Reading a nanobody interface on ribosomal protein L7/L12

The binder covers a patch of helices, strands and loops on the target, 50S ribosomal protein L7/L12 from the Terrabacteria group, possibly just one domain of it. The patch mixes aromatic, aliphatic and charged side chains with accessible backbone.

Target sequence: MNKILNLLGLAKKARKLVLGTDTSVAMLKSNKLTLLVIATDASDSTYDKLEKKAYFYQVPVMYKFTTEELSNALGVNQVKVIGITDAGFASAILKEVERGDF

Starting nanobody: QVQLQESGGGLVQAGGSLRLSCAASGNPISLFIMGWYRQAPGKERELVASIALLGNTNYADSVKGRFTISRDNAKNTVYLQMNSLKPEDTAVYYCAATNRVGLRGGSRPDDYYPYWGQGTQVTVSS

This is the structural model for those sequences.
Amino acid sequence: MNKILNLLGLAKKARKLVLGTDTSVAMLKSNKLTLLVIATDASDSTYDKLEKKAYFYQVPVMYKFTTEELSNALGVNQVKVIGITDAGFASAILKEVERGDF
Amino acid sequence: QVQLQESGGGLVQAGGSLRLSCAASGNPISLFIMGWYRQAPGKERELVASIALLGNTNYADSVKGRFTISRDNAKNTVYLQMNSLKPEDTAVYYCAATNRVGLRGGSRPDDYYPYWGQGTQVTVSS
């Protein structure tokens, strides 16, 4: 089990993330997102819309996992966009990302 | 949007040192992964060094132990300290920024880094 995907699963169980584009944008506007997660196979229009808002609200954006990987980790159907609402989970996820090869 | 301006390039003899600066405006660099790329004539642009949101660094094998990337969030500036310079380090050096964390390996620089400076020339003479 990938540590980042496990952290996403734990964040969902703790009710510290939201699912979907519209809900994530609403949380961005309310200053409640700490990390935005977008599936690597999301459409270009999804990228463009969300990246502009994330830049505006100063929230980092993670691209690492496919729709299938995210959906399996969260036990949901076809999720492409996840908003992390907890600074602790966001920090833990970013720490694991930064241990990888980039 | 973030805007990037490099400075500190120039002519230096082999074995010498230079410090490149990349001043950012528009957005805090603390929100970005910052990178230095270089492009020699006739070659593809290559990653030199990067510094992630939490301060972890990555270096091309060809510069490890000689170059150091750092940042000063208060001055909104990223630095590349280049020591023990070699003629093969001659290139235009570019500062780049992305808030895209964790893209797949092998991505083209323009696909991963949407924001780029204009570049600063570094020339290392023997």
């Amino acid at each position: 089990m990938n540590k980042i995907l496990n952290l996403l699963g734990l964040a969902k169980k703790a009710r510290k993330l939201v699912l979907g584009t519209d809900t994530s944008v609403a949380m961005l506007k309310s200053n409640k997102l700490t990390l935005l997660v977008i599936a690597t196979d999301a459409s270009d229009s999804t990228y463009d819309k969300l990246e502009k808002k994330a830049y505006f609200y100063q929230v980092p954006v993670m691209y690492k996992f496919t729709t299938e990987e995210l959906s399996n980790a969260l036990g949901v159907n076809q999720v492409k966009v996840i908003g992390i609402t907890d600074a602790g989970f966001a920090s833990a996820i970013l720490k694991e990302v930064e241990r990888g090869d980039f | 949007q973030v805007q990037l301006q490099e400075s500190g390039g120039g002519l230096v003899q082999a074995g010498g040192s230079l410090r490149l600066s990349c001043a950012a405006s528009g957005n805090p660099i603390s929100l970005f992964i910052m990178g230095w790329y270089r492009q020699a004539p006739g070659k593809e642009r290559e990653l030199v060094a990067s510094i992630a949101l939490l301060g972890n660094t990555n270096y091309a094998d060809s510069v490890k132990g000689r170059f150091t990337i750092s940042r000063d969030n208060a001055k909104n500036t990223v630095y590349l300290q280049m020591n023990s310079l070699k003629p093969e380090d001659t290139a235009v050096y570019y500062c780049a920024a992305t808030n895209r964390v964790g893209l797949r390996g092998g991505s083209r620089p323009d696909d991963y880094y949407p924001y780029w400076g204009q570049g600063t020339q570094v020339t290392v003479s023997s």

Every structure and outcome here is a computational prediction, not a measurement. Numbering is sequential along each chain, with no antibody scheme applied. Substitutions are always in the binder, and each design is compared with the reference, the best design so far.

What do p.Arg100Lys and p.Tyr112Trp do in CDR3? Arg100 forms a salt bridge with target Glu51 and lies against target Tyr63, while Tyr112 has no lasting contact. The calculation is indifferent, and the reference stays. Lys100 keeps the bridge and hydrogen-bonds to target Tyr47, so one cation seems able to replace the other. Trp112 only grazes target Phe102.

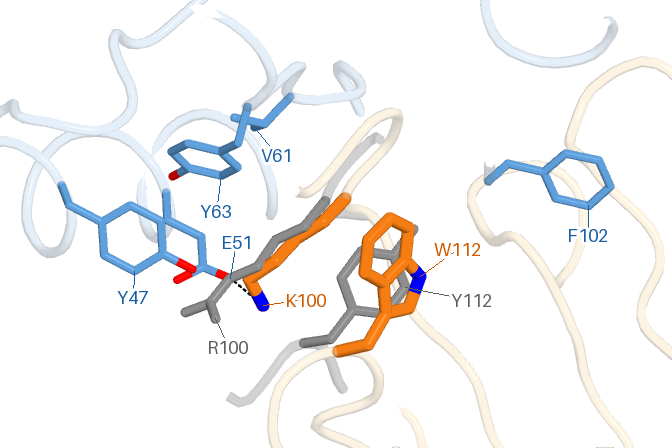
The site of p.Arg100Lys and p.Tyr112Trp, with old side chains gray, new ones orange, and target residues including Tyr47, Glu51 and Phe102 blue. Throughout, dashed lines are the polar contacts of just the one model drawn; the discussion ignores those that don't recur across predictions.

How does p.Leu54Asn fare with p.Arg100Phe? In CDR2, Leu54 rests against target Leu94, Lys95 and Glu98, and Arg100 pairs with target Glu51. The design is far inferior by the score and is dropped. It has no reliable placement, so lost nonpolar contact and an ill-fitting ring are both only possible causes.

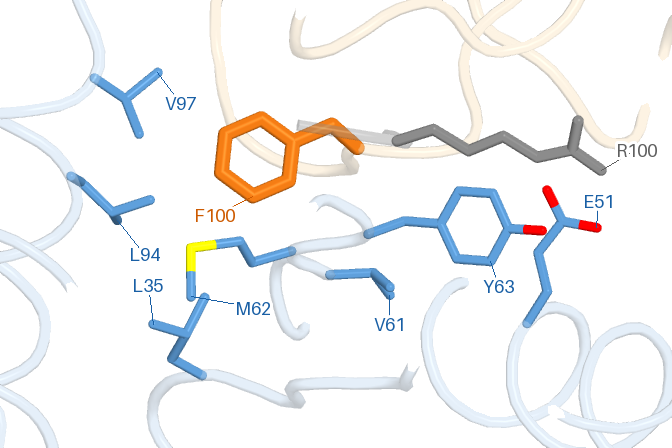
The site of p.Arg100Phe, with target Glu51, Val61 and Tyr63.

What about p.Ala52Asn with p.Leu54Asp? Both original residues touch target Glu98, and Leu54 also covers target Leu94 and Lys95. The pair is strongly disfavored by the calculation and discarded, with no dependable pose. Both polar replacements of Leu54 accompany large losses, suggesting a need for nonpolar contact, though neither is tested alone.

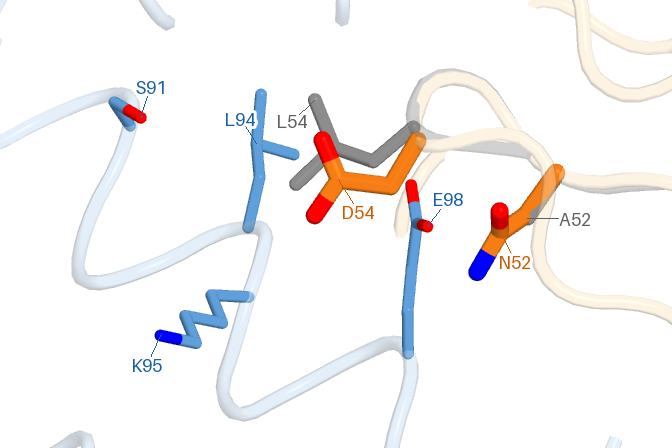
The p.Ala52Asn and p.Leu54Asp variant laid onto the earlier pose, with target Leu94, Lys95 and Glu98.

What follows from p.Asn27Ser, p.Asn56Asp, p.Gly102Gln and p.Tyr112Leu? Asn56 hydrogen-bonds to target Glu98. Asn27 skims target Tyr55 and Gln58, Gly102 skims target Tyr63, and Tyr112 has no regular partner. The set underperforms badly in silico and is not kept. The model cannot place it with confidence. Repulsion between Asp56 and target Glu98 is plausible, but any of the substitutions could contribute.

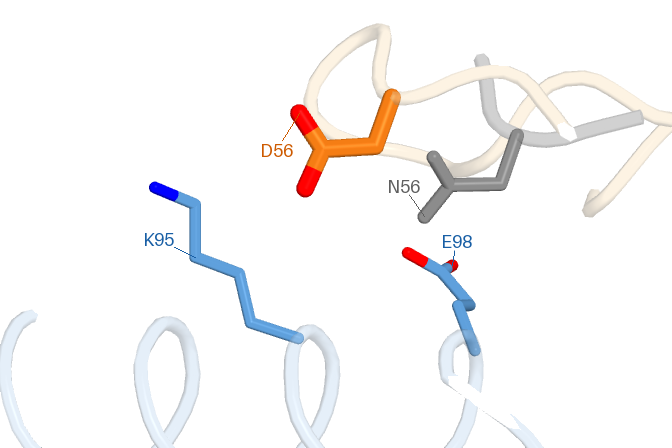
The site of p.Asn56Asp, with target Lys95 and Glu98.

How do p.Leu31Asn, p.Ile33Thr, p.Asn99Leu and p.Pro114Arg combine? In CDR1, Leu31 touches target Gln58. In CDR3, Asn99 meets target Tyr55 and pairs backbones with target Val61. Ile33 and Pro114 lack stable contacts. The combination is computed to be favorable and becomes the reference. Leu99 keeps the pairing and lies against target Ala54 and Tyr55, a surface that probably suits a nonpolar side chain. Asn31 hydrogen-bonds to the backbone of target Gln58, Arg114 forms a salt bridge with target Glu51, and Thr33 brushes target Phe102. The credit cannot be divided.

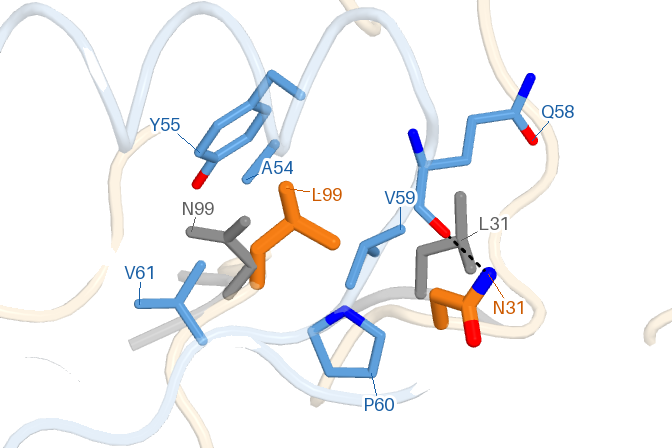
The site of p.Asn99Leu and p.Leu31Asn, with target Ala54, Tyr55, Gln58 and Val61.

Does p.Leu53Val matter? Leu53 leans on target Pro60, and its backbone hydrogen-bonds to target Glu98. The design is about level by the score, leaving the reference unchanged. Val53 loses the proline contact but keeps the hydrogen bond, which may be the more important interaction.

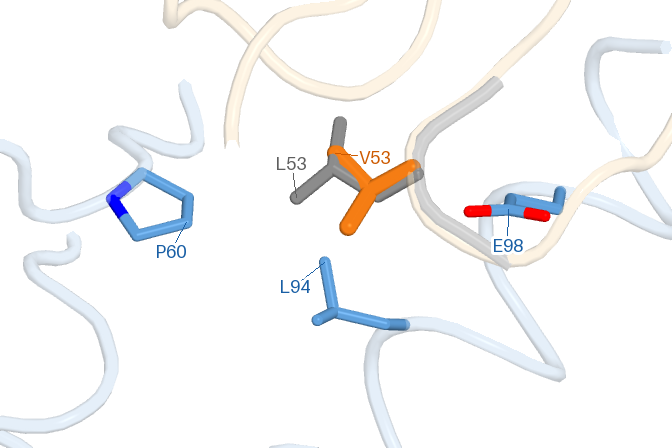
The site of p.Leu53Val, with target Pro60, Leu94 and Glu98.

What happens with p.Leu99Gly alone? Leu99 contacts target Ala54 and Tyr55, with backbone hydrogen bonds to target Tyr55 and Val61. The substitution is expected to hurt greatly and is rejected. No trustworthy pose emerges. Glycine probably leaves this surface uncovered and makes the loop too flexible to hold its pairing.

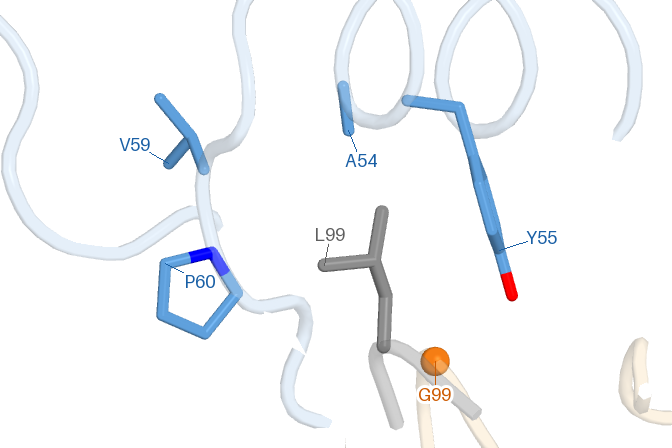
The p.Leu99Gly variant laid onto the earlier pose, with target Ala54, Tyr55, Val59 and Pro60.

What is the effect of p.Arg104Leu and p.Arg114Tyr? Arg104 lies against target Tyr63, while Arg114 bridges to target Glu51 and touches target Tyr55. The pair is computed to be roughly neutral and is not adopted. Neither new residue holds a contact, although binder Tyr113 now reaches target Glu51. Both arginines appear dispensable in this setting.

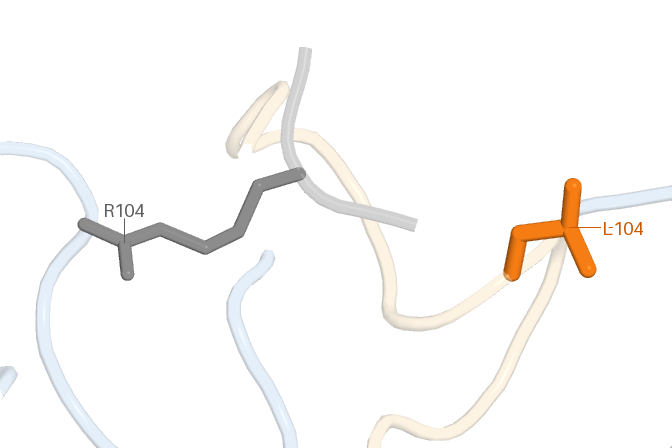
The site of p.Arg104Leu and p.Arg114Tyr, with the old binder laid onto the new pose and no target residue near enough to draw.

How does CDR2 respond to p.Asn56Ser and p.Asn58Lys? Asn56 hydrogen-bonds to target Glu98, and Asn58 rests on target Phe102. The design outperforms the reference in silico and replaces it. Ser56 bonds to target Glu98 through both side chain and backbone and also touches target Phe102, as Lys58 does. A small donor may fit the carboxylate more closely, and lysine may suit the acidic surroundings, but their effects are not separated.

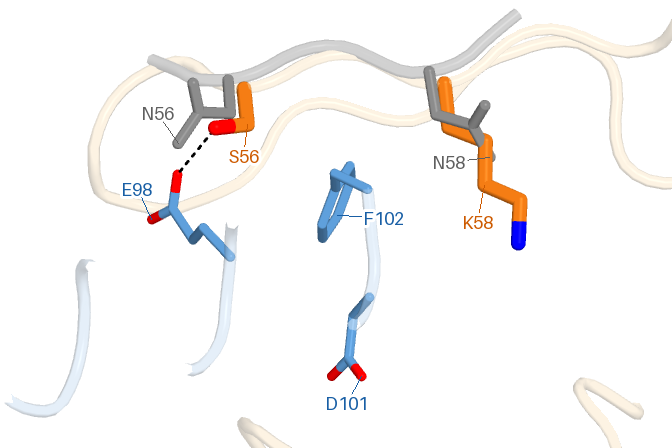
The site of p.Asn56Ser and p.Asn58Lys, with target Glu98, Asp101 and Phe102.

What comes of p.Thr57Ser with p.Leu99Ala? Thr57 just reaches target Phe102, while Leu99 covers target Tyr55 and Pro60. The pair is computed to be highly unfavorable and is set aside. Ser57 behaves much like threonine. Ala99 keeps the backbone hydrogen bonds but loses target Pro60, and binder Asn31 loses its bond to target Gln58. Given the glycine result, the shorter side chain at 99 is the likelier cause.

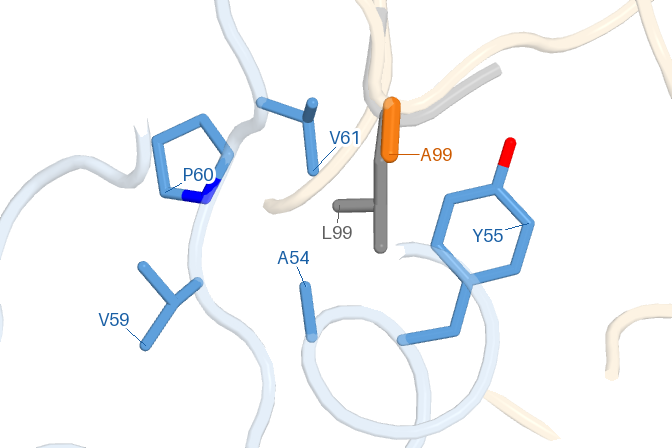
The site of p.Leu99Ala, with target Tyr55, Pro60 and Val61.

What do p.Thr33Val and p.Gly55Arg bring? Thr33 and Gly55 make only glancing contact with target Phe102 and Glu98, respectively. The design is inferior by the score, so the reference stands. The new residues make the same faint contacts, which leaves the loss unexplained.

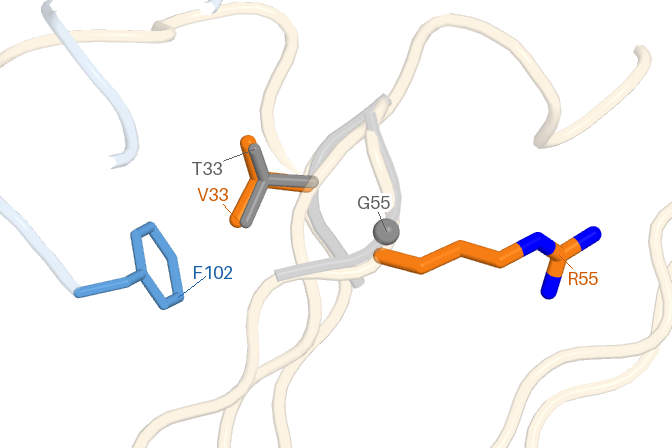
The site of p.Gly55Arg and p.Thr33Val, with target Phe102.

How do p.Ser56Trp and p.Arg114His perform? Ser56 hydrogen-bonds to target Glu98, and Arg114 bridges to target Glu51. The calculation disfavors the pair, and it goes no further. Trp56 spreads over target Glu98, Arg99 and Phe102 without the hydrogen bonds, and His114 retains only target Tyr55. Since the design with Tyr114 gives up the same bridge at little cost, position 56 is the stronger suspect.

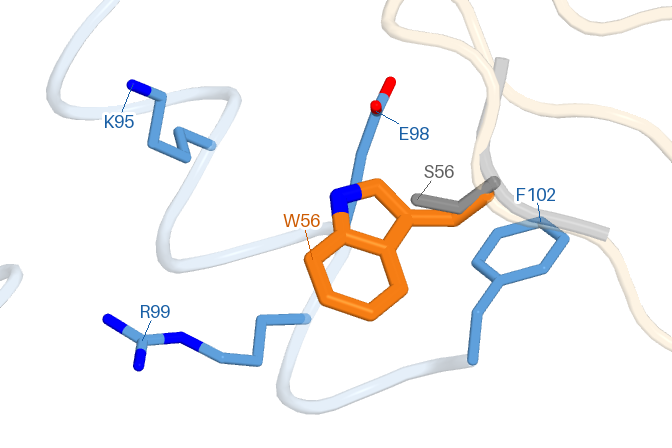
The site of p.Ser56Trp, with target Glu98, Arg99 and Phe102.

What about p.Arg100Leu with p.Ser107Leu? Arg100 now hydrogen-bonds to target Tyr47 and bridges to target Glu51, while Ser107 has no persistent contact. The pair is expected to help and becomes the reference. Leu100 settles on target Val61, Leu107 meets target Tyr63, and binder Arg104 pairs backbones with that tyrosine. Together, these contacts along the strand apparently outweigh an exposed salt bridge.

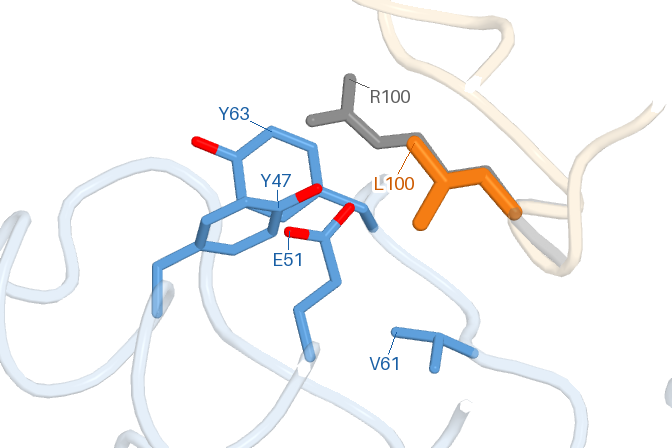
The site of p.Arg100Leu, with target Tyr47, Glu51, Val61 and Tyr63.

Where do p.Lys58Asn, p.Thr98Ser, p.Leu99Asn and p.Leu100Ile lead? Lys58 hydrogen-bonds to the backbone of target Asp101, and Thr98 grazes target Tyr55. Leu99 covers target Tyr55, Val59 and Pro60, and Leu100 touches target Val61. The set underperforms in silico and is abandoned. Asn58 loses its hydrogen bond, Ser98 loses contact, and Ile100 adds target Tyr47. Asn99 bonds to the backbone of target Val59 but gives up leucine's nonpolar contacts, one plausible cost among several.

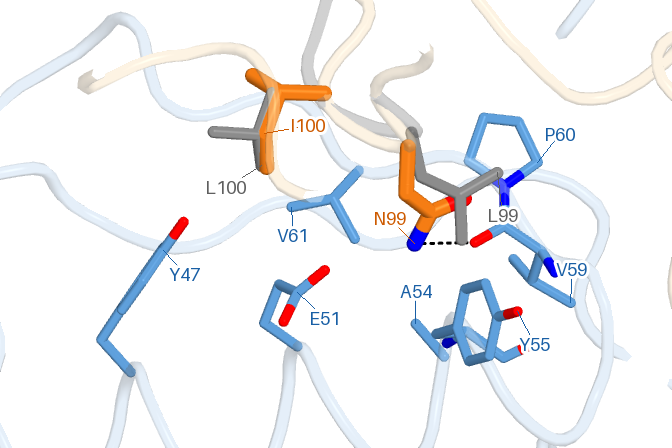
The site of p.Leu99Asn and p.Leu100Ile, with target Tyr47, Tyr55, Val59, Pro60 and Val61.

What does p.Gly105Arg change? Gly105 has no consistent partner on the target. The substitution is favored by the calculation and carried forward. Arg105 forms a backbone-to-backbone hydrogen bond with target Thr40, while binder Pro28 and Gly55 gain backbone bonds to target Gln58 and Glu98, respectively. The benefit may come from a steadier loop shape more than from charge.

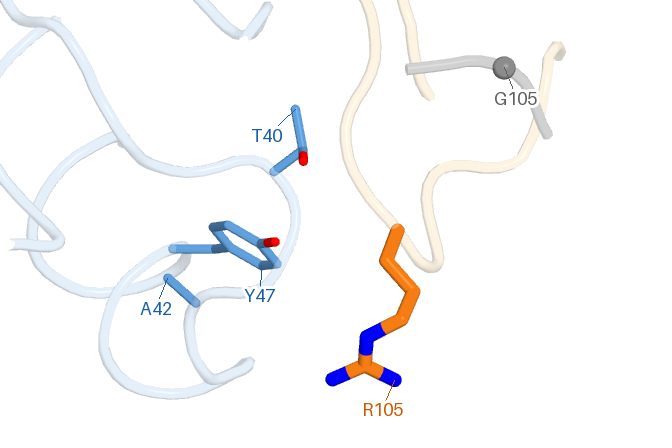
The site of p.Gly105Arg, with the old binder laid onto the new pose and target Thr40, Ala42 and Tyr47 drawn.

And p.Leu99Phe? Leu99 spans target Tyr55, Gln58, Val59 and Pro60. The design is far inferior by the score and is not retained. Phe99 keeps the backbone pairing with target Val61 but contacts target Glu51 instead of Gln58, Val59 and Pro60, and loses the backbone bond to target Tyr55. The ring seems too bulky for the space leucine fills.

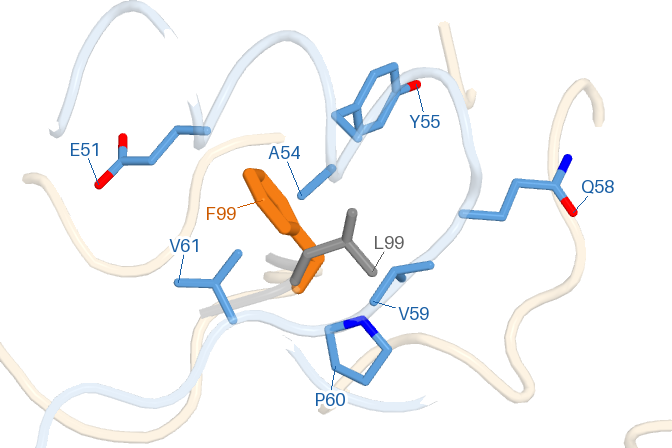
The site of p.Leu99Phe, with target Glu51, Tyr55, Gln58, Val59, Pro60 and Val61.

The best design overall carries p.Leu31Asn, p.Ile33Thr, p.Asn56Ser, p.Asn58Lys, p.Asn99Leu, p.Arg100Leu, p.Gly105Arg, p.Ser107Leu and p.Pro114Arg. It is far superior to the start by the score, and its interface is predicted with confidence.

Final sequence: QVQLQESGGGLVQAGGSLRLSCAASGNPISNFTMGWYRQAPGKERELVASIALLGSTKYADSVKGRFTISRDNAKNTVYLQMNSLKPEDTAVYYCAATLLVGLRRGLRPDDYYRYWGQGTQVTVSS

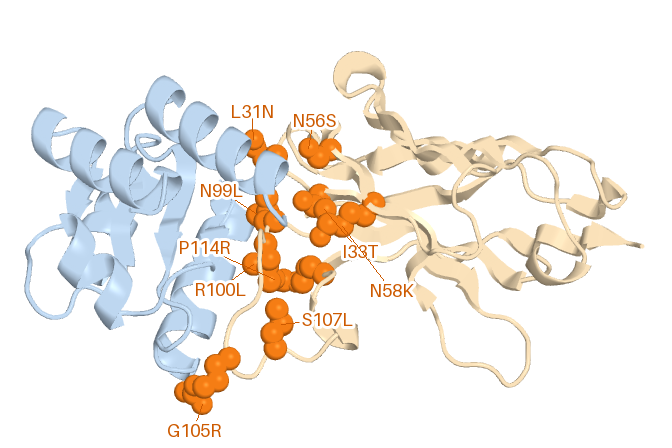
The whole final complex, with the target pale blue, the binder pale orange, and side chains that differ from the start as orange spheres.

The predictions favor a CDR3 that pairs backbones with target Val61 and Tyr63 and reaches target Thr40, helped by arginine at binder position 105. The clearest preference is for leucine at binder position 99, against target Tyr55 through Pro60. Glycine, alanine, asparagine and phenylalanine there all appear in poorer designs. Leucine at binder position 100 suits the surface around target Val61, and no particular salt bridge to target Glu51 appears essential.

Elsewhere the evidence comes mostly from combined substitutions. The predictions favor CDR2 backbone hydrogen bonds to target Glu98, a small donor such as serine at binder position 56, and binder Leu54 over target Leu94 and Lys95. They also support binder Lys58 near target Phe102 and binder Asn31 beside target Gln58. They argue against polar residues at binder position 54, acidic or bulky ones at 56, and anything much smaller or larger than leucine at 99.